The starting design is a nanobody that has no well-defined position on its target, the bacillithiol system redox-active protein YtxJ from a Saprospirales bacterium. All structures and changes in binding described here come from computational modelling of the interface, not from measurement.

Target sequence: MNRDHLPANWIKIVNESDLEDAIRISQDQPVFIFKHSTRCGISAHALYELEKWNEEYSEKVRVFFLDLLSYRPISNSIASNFKVPHQSPQLIGLMNGEAVHSISHSSINHADLNVFYRKMLPLTESH

Starting nanobody: QVQLVESGGGLVQTGGSLRLSCAASGRTSDIANMGWFRQAPGKEREFVSSILRNFGIPFYANSVKGRFTISRDNAKNTVYLQMNSLKAEDTAVYYCAAKEYYPTRDGTIEYDYYWGQGTQVTVSS

Predicted complex (target, then binder):
């Protein structure tokens, strides 16, 4: 699949301002940051699984997409500022500006995405 | 362990202003955000405002938006709450809070709150 055909509702992260937008949006709805490697088959499968899952959840979650190979400094900023060790591929859930959960590699699949989303919901009481 | 030291509370007239301060000390490297909660007599503790340590992005409860401003000084590990246009319903004990977070084995990110002792804010007419 061609990476130029991301879902229309996904937002690319290409600078720190885009990352800050993801943080601001996360106060109103759950945000996923998806770190993707264009040279990795596992990451291509994760992308497919997330796209498929997001068709059901497009109104409940906002997805931000990071091309790891093109924007390594931003990937590093995410890891250091959210205290989530880097993985490739990686999905990070944000709520109220904080990382609340992450999954990576083959754990980015439809069943585990359902669990991932549900784990985010109970944390709204703890801010 | 993180210790939080609050200051700046007091008695003020309706429409007045106060500035609260909270300095964090101890093991502060894993603090993700700091902020303020408040508790009026007979009510549950409620969120007021917080600010992300690294990004400086503030969050506010709807009841204080436009009147309160949170800010930070990362060099001093200190956050400030500027409270303007104070109302009687703002009367409460204000608690500084800091969130320290850490990942677990299953990828969930857990955190603990550290709390200050609280500072009384009383708004009189």
């Amino acid at each position: 699949m061609n990476r130029d055909h991301l879902p229309a509702n996904w937002i690319k992260i290409v600078n720190e301002s885009d990352l800050e937008d993801a943080i601001r949006i996360s106060q109103d709805q759950p945000v996923f940051i998806f770190k993707h490697s264009t040279r990795c088959g596992i990451s291509a499968h994760a992308l497919y699984e997330l796209e498929k899952w997001n068709e059901e959840y497009s109104e409940k979650v906002r997805v931000f997409f990071l091309d790891l190979l093109s924007y390594r400094p931003i990937s590093n900023s995410i890891a250091s500022n959210f205290k989530v060790p880097h993985q490739s591929p990686q999905l990070i859930g944000l709520m109220n500006g904080e990382a609340v959960h992450s999954i990576s590699h083959s754990s980015i699949n439809h069943a585990d995405l359902n669990v991932f989303y549900r784990k985010m919901l109970p944390l709204t009481e703890s801010h | 362990q993180v210790q939080l030291v609050e200051s700046g509370g007091g008695l003020v007239q309706t429409g007045g202003s106060l500035r609260l301060s909270c300095a964090a000390s101890g093991r502060t490297s894993d603090i993700a955000n700091m902020g303020w909660f408040r508790q009026a007599p007979g009510k549950e503790r409620e969120f007021v405002s917080s600010i992300l340590r690294n990004f400086g992005i503030p969050f506010y409860a709807n009841s204080v938006k436009g009147r309160f401003t949170i800010s930070r000084d990362n060099a001093k590990n200190t956050v400030y709450l500027q409270m303007n246009s104070l109302k009687a319903e703002d009367t409460a004990v204000y608690y500084c809070a800091a969130k320290e977070y850490y990942p677990t084995r299953d990828g969930t990110i857990e955190y603990d709150y550290y709390w200050g002792q609280g500072t009384q804010v009383t708004v009189s007419s």

Residues are numbered sequentially along each chain, not by an antibody scheme. Each design is made from, and compared with, the best one so far, called the template.

## Design 1: position 99

With arginine in place of Lys99 in the binder's CDR3 loop, the design comes out behind in the prediction. The substitution keeps the positive charge but enlarges the group carrying it. Neither version settles on the target, so contacts cannot explain the difference.

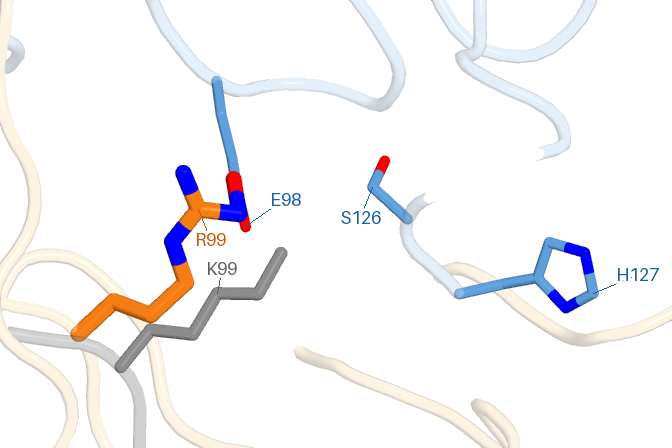
Arginine in place of Lys99 near target Glu98, Ser126 and His127, with the old side chain gray, the new one orange and target residues blue. Only one of the repeated predictions is pictured each time, with dashes for its possible hydrogen bonds; the text counts only contacts that most of the models share.

## Design 2: position 57

Alanine in place of Ile57, in CDR2, falls behind in the prediction. Alanine offers much less hydrophobic surface, which may matter, but there is no reliable pose in which to check. The template keeps isoleucine.

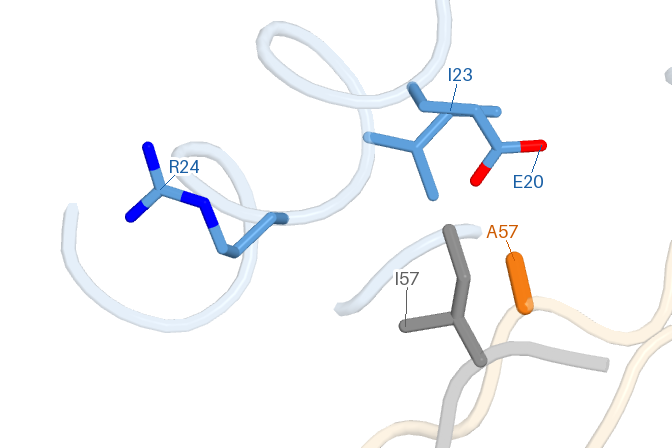
Alanine in place of Ile57, with target Glu20, Ile23 and Arg24.

## Design 3: position 59

Glutamine in place of Phe59, also in CDR2, leaves the design behind in the prediction. An aromatic ring gives way to a flexible polar side chain, and the binder's placement remains uncertain.

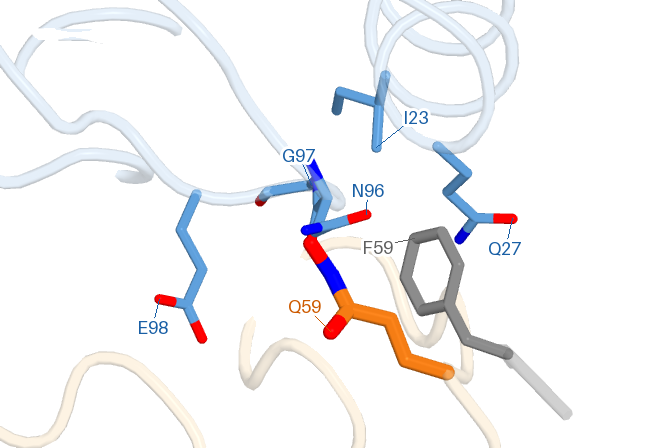
Glutamine in place of Phe59, with target Ile23, Gln27, Asn96, Gly97 and Glu98.

## Design 4: position 107

Proline in place of Gly107, in CDR3, comes out behind in the prediction. Glycine permits backbone shapes that proline forbids, and it has a backbone NH that proline lacks. The loop may need either property, though neither design has a dependable pose.

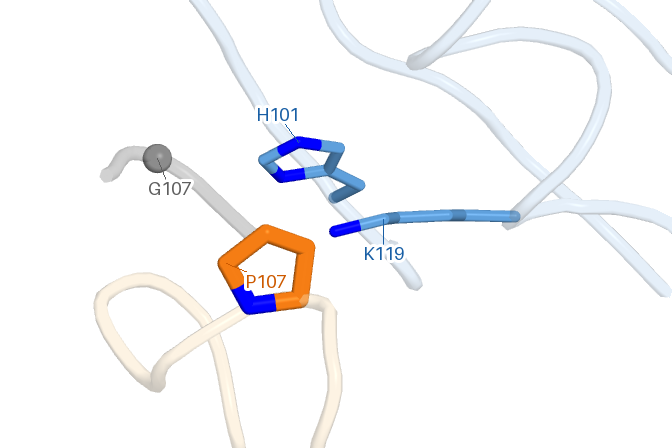
Proline in place of Gly107, with the old binder laid onto the new pose near target His101 and Lys119.

## Design 5: position 59

The prediction puts asparagine in place of Phe59 behind the template. The binder still finds no settled position. Since both polar amides do worse, the ring's size or hydrophobicity is probably useful, and phenylalanine stays.

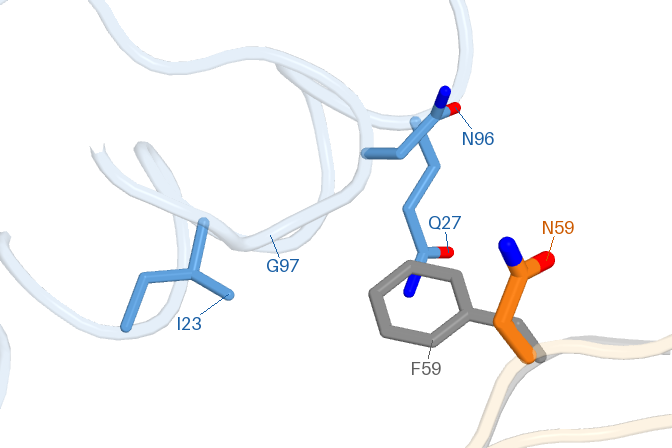
Asparagine in place of Phe59, with target Ile23, Gln27, Asn96 and Gly97.

## Design 6: position 109

Proline in place of Ile109, in CDR3, comes out ahead in the prediction. The binder now takes a defined position, with Pro109 resting against target Ala99. Proline restricts its own backbone while offering a compact nonpolar surface, so it may hold the loop in a shape that fits. This design becomes the template.

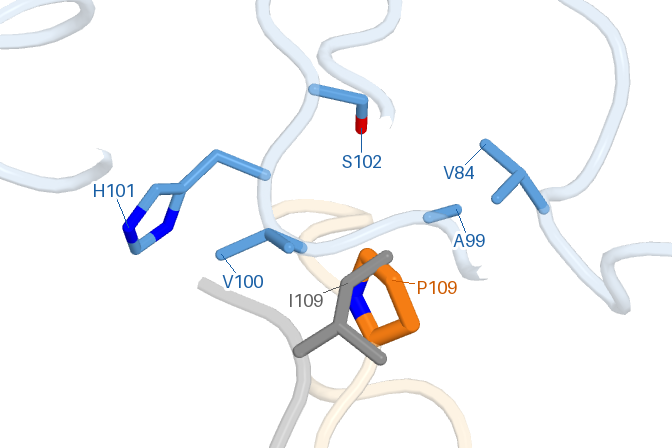
Proline in place of Ile109, with target Val84, Ala99, Val100, His101 and Ser102.

## Design 7: position 103

With isoleucine in place of Pro103, in CDR3, the design lands far behind in the prediction. Pro103 only grazes target Lys83, yet without it the pose becomes uncertain. So large an effect from so light a contact suggests a role in shaping the loop.

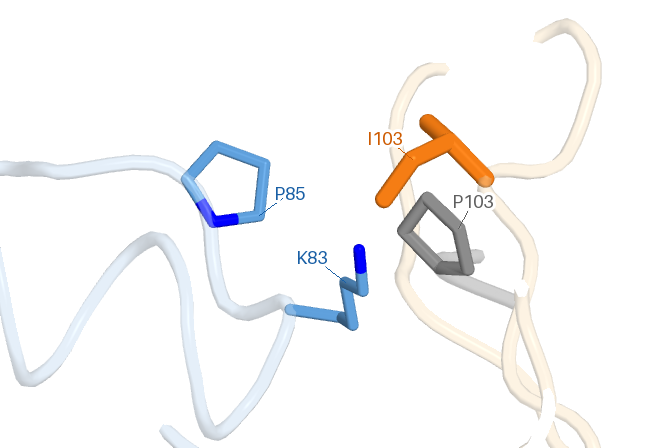
Isoleucine in place of Pro103, laid onto the template's pose beside target Lys83 and Pro85.

## Design 8: position 101

Serine in place of Tyr101, in CDR3, comes out far ahead in the prediction. The tyrosine lies against target Phe82 and Lys83 and hydrogen-bonds to their backbone, whereas serine just brushes Lys83.

Those lost contacts cannot explain a gain, but the neighbors offer a clue. Binder Pro103 now packs against target Lys83 and Pro85, and binder Pro109 reaches target Val84. The bulky ring may have been keeping the loop from seating closely. Ser101 joins Pro109 in the template.

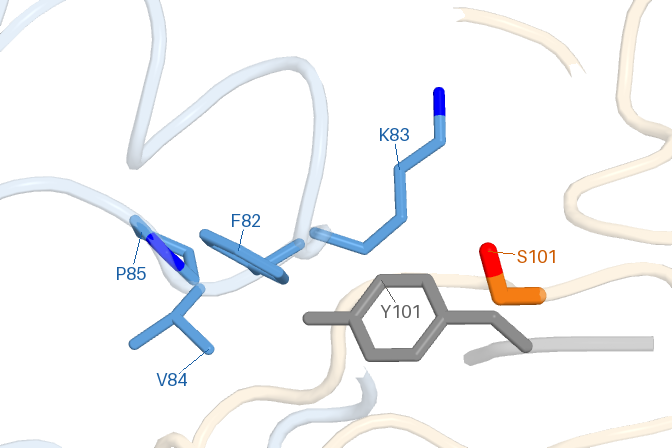
Serine in place of Tyr101, with target Phe82, Lys83, Val84 and Pro85.

## Design 9: position 103

On the new template, isoleucine in place of Pro103 ends up far behind in the prediction. The proline's packing against target Lys83 and Pro85 gives way to an unsettled pose. Serine at binder position 101 does not compensate for losing the ring.

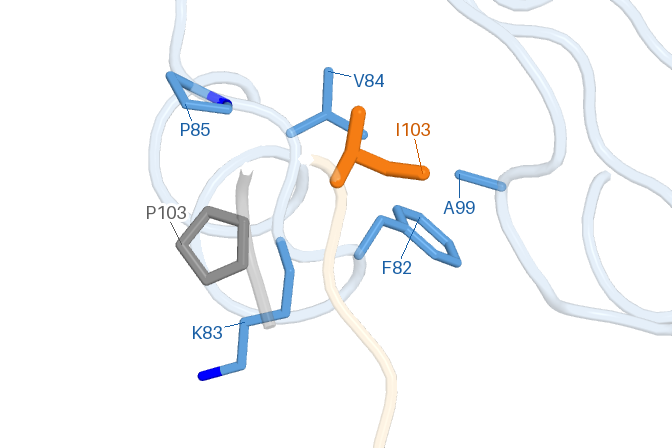
Isoleucine in place of Pro103, laid onto the template's pose near target Phe82 to Pro85 and Ala99.

## Design 10: position 103

Methionine in place of Pro103 also trails far behind in the prediction, with no reliable pose. Methionine is unbranched and adaptable, so isoleucine's branching is unlikely to be the whole problem. Both lack proline's backbone constraint.

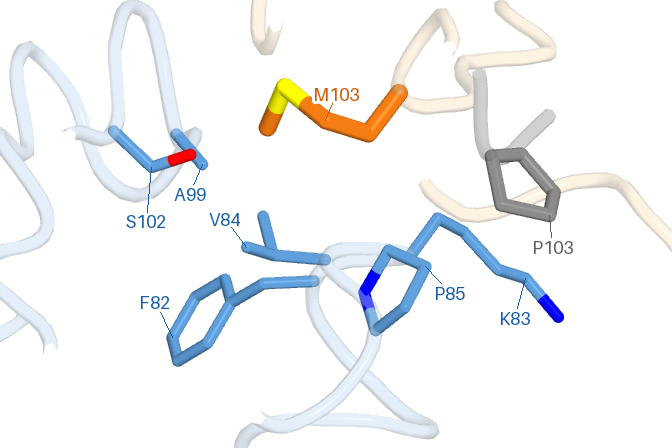
Methionine in place of Pro103, laid onto the template's pose near target Phe82 to Pro85, Ala99 and Ser102.

## Design 11: position 109

Serine in place of Pro109 drops the design far behind in the prediction. Proline sits against the nonpolar target residues Val84 and Ala99, while with serine the binder loses its defined position. Hydrophobic isoleucine also does worse than proline here, so the ring's rigidity and shape probably both count.

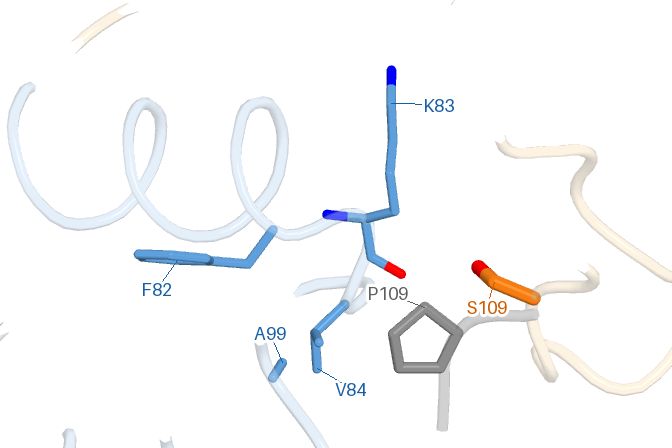
Serine in place of Pro109, laid onto the template's pose near target Phe82, Lys83, Val84 and Ala99.

## Design 12: position 110

Lysine in place of Glu110, in CDR3, moves ahead in the prediction. Neither side chain touches the target consistently, although neighboring Pro109 gains contact with target Lys83. The charge reversal may adjust the loop or improve longer-range electrostatics, but the contacts do not settle which. Lys110 is carried forward.

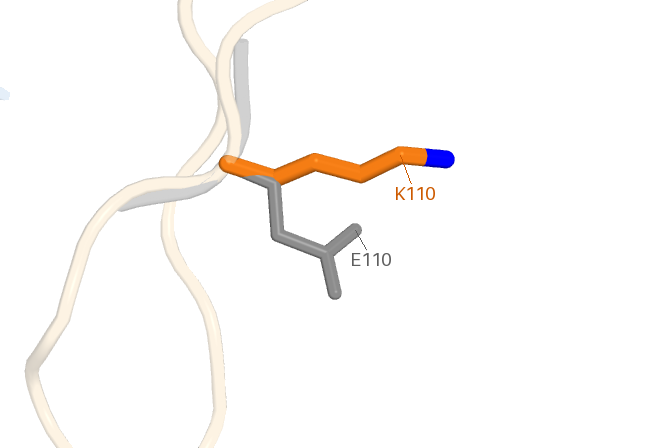
Lysine in place of Glu110, with no target residue close enough to be drawn.

## Design 13: position 99

Tried on this template, arginine in place of Lys99 comes out behind in the prediction. Both side chains lie against target Glu98 and form a salt bridge with it, so the contacts do not account for the loss. Lysine stays.

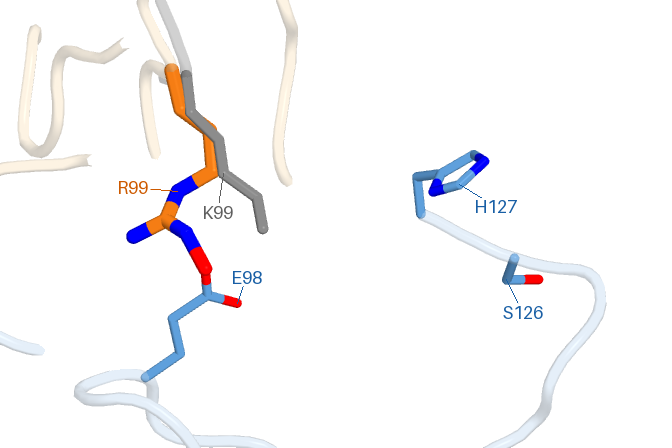
Arginine in place of Lys99, with target Glu98, Ser126 and His127.

## Design 14: position 33

Arginine in place of Asn33, in CDR1, comes out ahead in the prediction. Asparagine hydrogen-bonds to target Glu98. Arginine forms a salt bridge with it, packs against target Glu98 and His127, and hydrogen-bonds to the backbone of target Asn96. Its charge and reach appear to outweigh the contact lost between binder Phe59 and target Gly97. Arg33 enters the template.

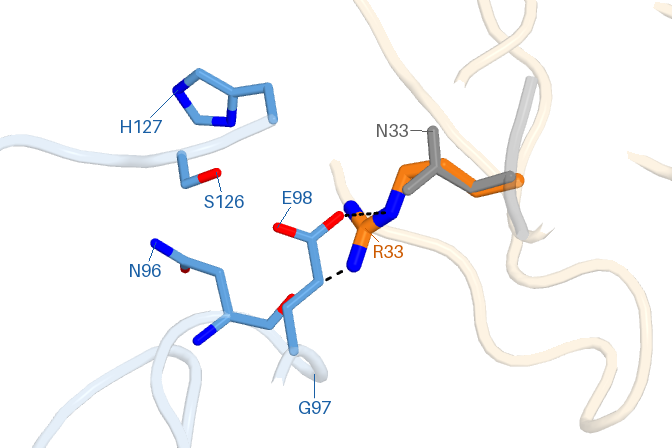
Arginine in place of Asn33, with target Asn96, Gly97, Glu98, Ser126 and His127.

## Design 15: position 103

With Lys110 and Arg33 present, isoleucine in place of Pro103 comes out behind in the prediction. This time a pose survives, though rearranged. Where proline packs against target Lys83 and Pro85, isoleucine meets Val84, Ala99 and Val100 and makes a backbone hydrogen bond with Lys83.

Binder Pro109 shifts from target Lys83 and Val84 toward Val100, binder Tyr102 picks up target Lys83, and binder Gly107 changes how it hydrogen-bonds to target Ser102. These shifts support the idea that Pro103 sets the loop's arrangement, and it stays.

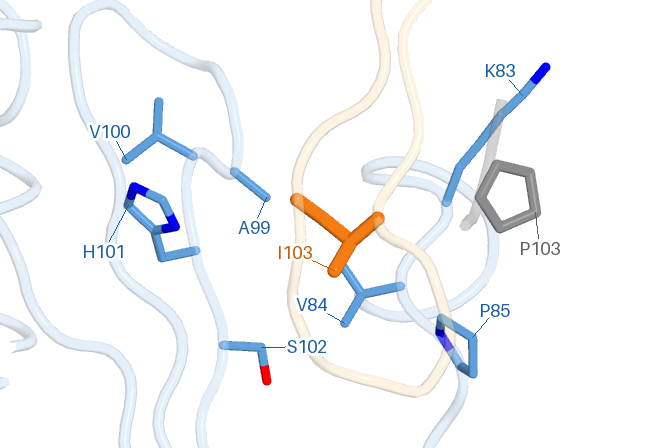
Isoleucine in place of Pro103, with target Lys83 to Pro85 and Ala99 to Ser102.

## Design 16: position 111

Arginine in place of Tyr111, in CDR3, falls far behind in the prediction. It keeps the hydrogen bond to the backbone of target Ala99 but trades tyrosine's packing against target Glu98 for a salt bridge. Binder Ser101 also gains packing on target Lys83. Since binder Arg33 and Lys99 already pair with Glu98, another positive charge may add crowding and repulsion where a flat ring fits well.

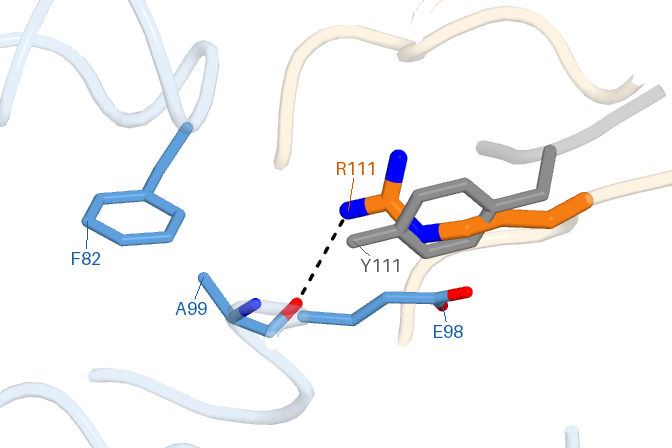
Arginine in place of Tyr111, with target Phe82, Glu98 and Ala99.

## The resulting nanobody

Design 14 is the best overall, combining Arg33, Ser101, Pro109 and Lys110. It comes out far ahead of the start in the prediction and has a well-defined modelled interface.

Final sequence: QVQLVESGGGLVQTGGSLRLSCAASGRTSDIARMGWFRQAPGKEREFVSSILRNFGIPFYANSVKGRFTISRDNAKNTVYLQMNSLKAEDTAVYYCAAKESYPTRDGTPKYDYYWGQGTQVTVSS

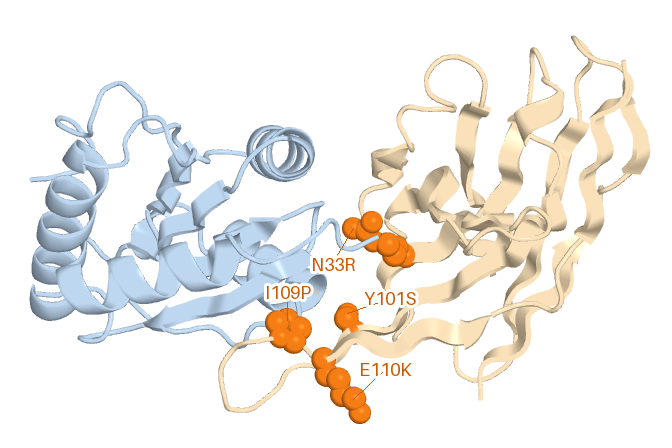
The final complex, with the target pale blue, the binder pale orange and the side chains that differ from the start as orange spheres.

## What this target wants

The predictions favor a constrained CDR3 against target Lys83 to Pro85 and Ala99. That means prolines at binder positions 103 and 109 and a small residue, serine, at 101. Binder Gly107 and Thr108 add hydrogen bonds to target Ser102 and His101, respectively. At position 110, off the interface, lysine is preferred to glutamate.

Around target Glu98, the predictions favor positive charge from binder Arg33 and Lys99, with an aromatic ring at 111. Nearby, binder Phe47 and Tyr113 contact target His127, though neither was varied.

CDR2 supplies hydrophobic cover. Binder Leu52, Phe55 and Ile57 gather on the helix around target Ile23, and binder Phe59 lies against target Gln27 and Asn96. Of these, only positions 57 and 59 were varied, before any pose was established, so this preference is less certain.

The predictions argue against replacing either CDR3 proline, putting proline at 107, keeping bulky tyrosine at 101, trimming Ile57 or giving position 59 a polar amide. They also disfavor arginine at 99 or 111, even though it forms a salt bridge with target Glu98 from either position.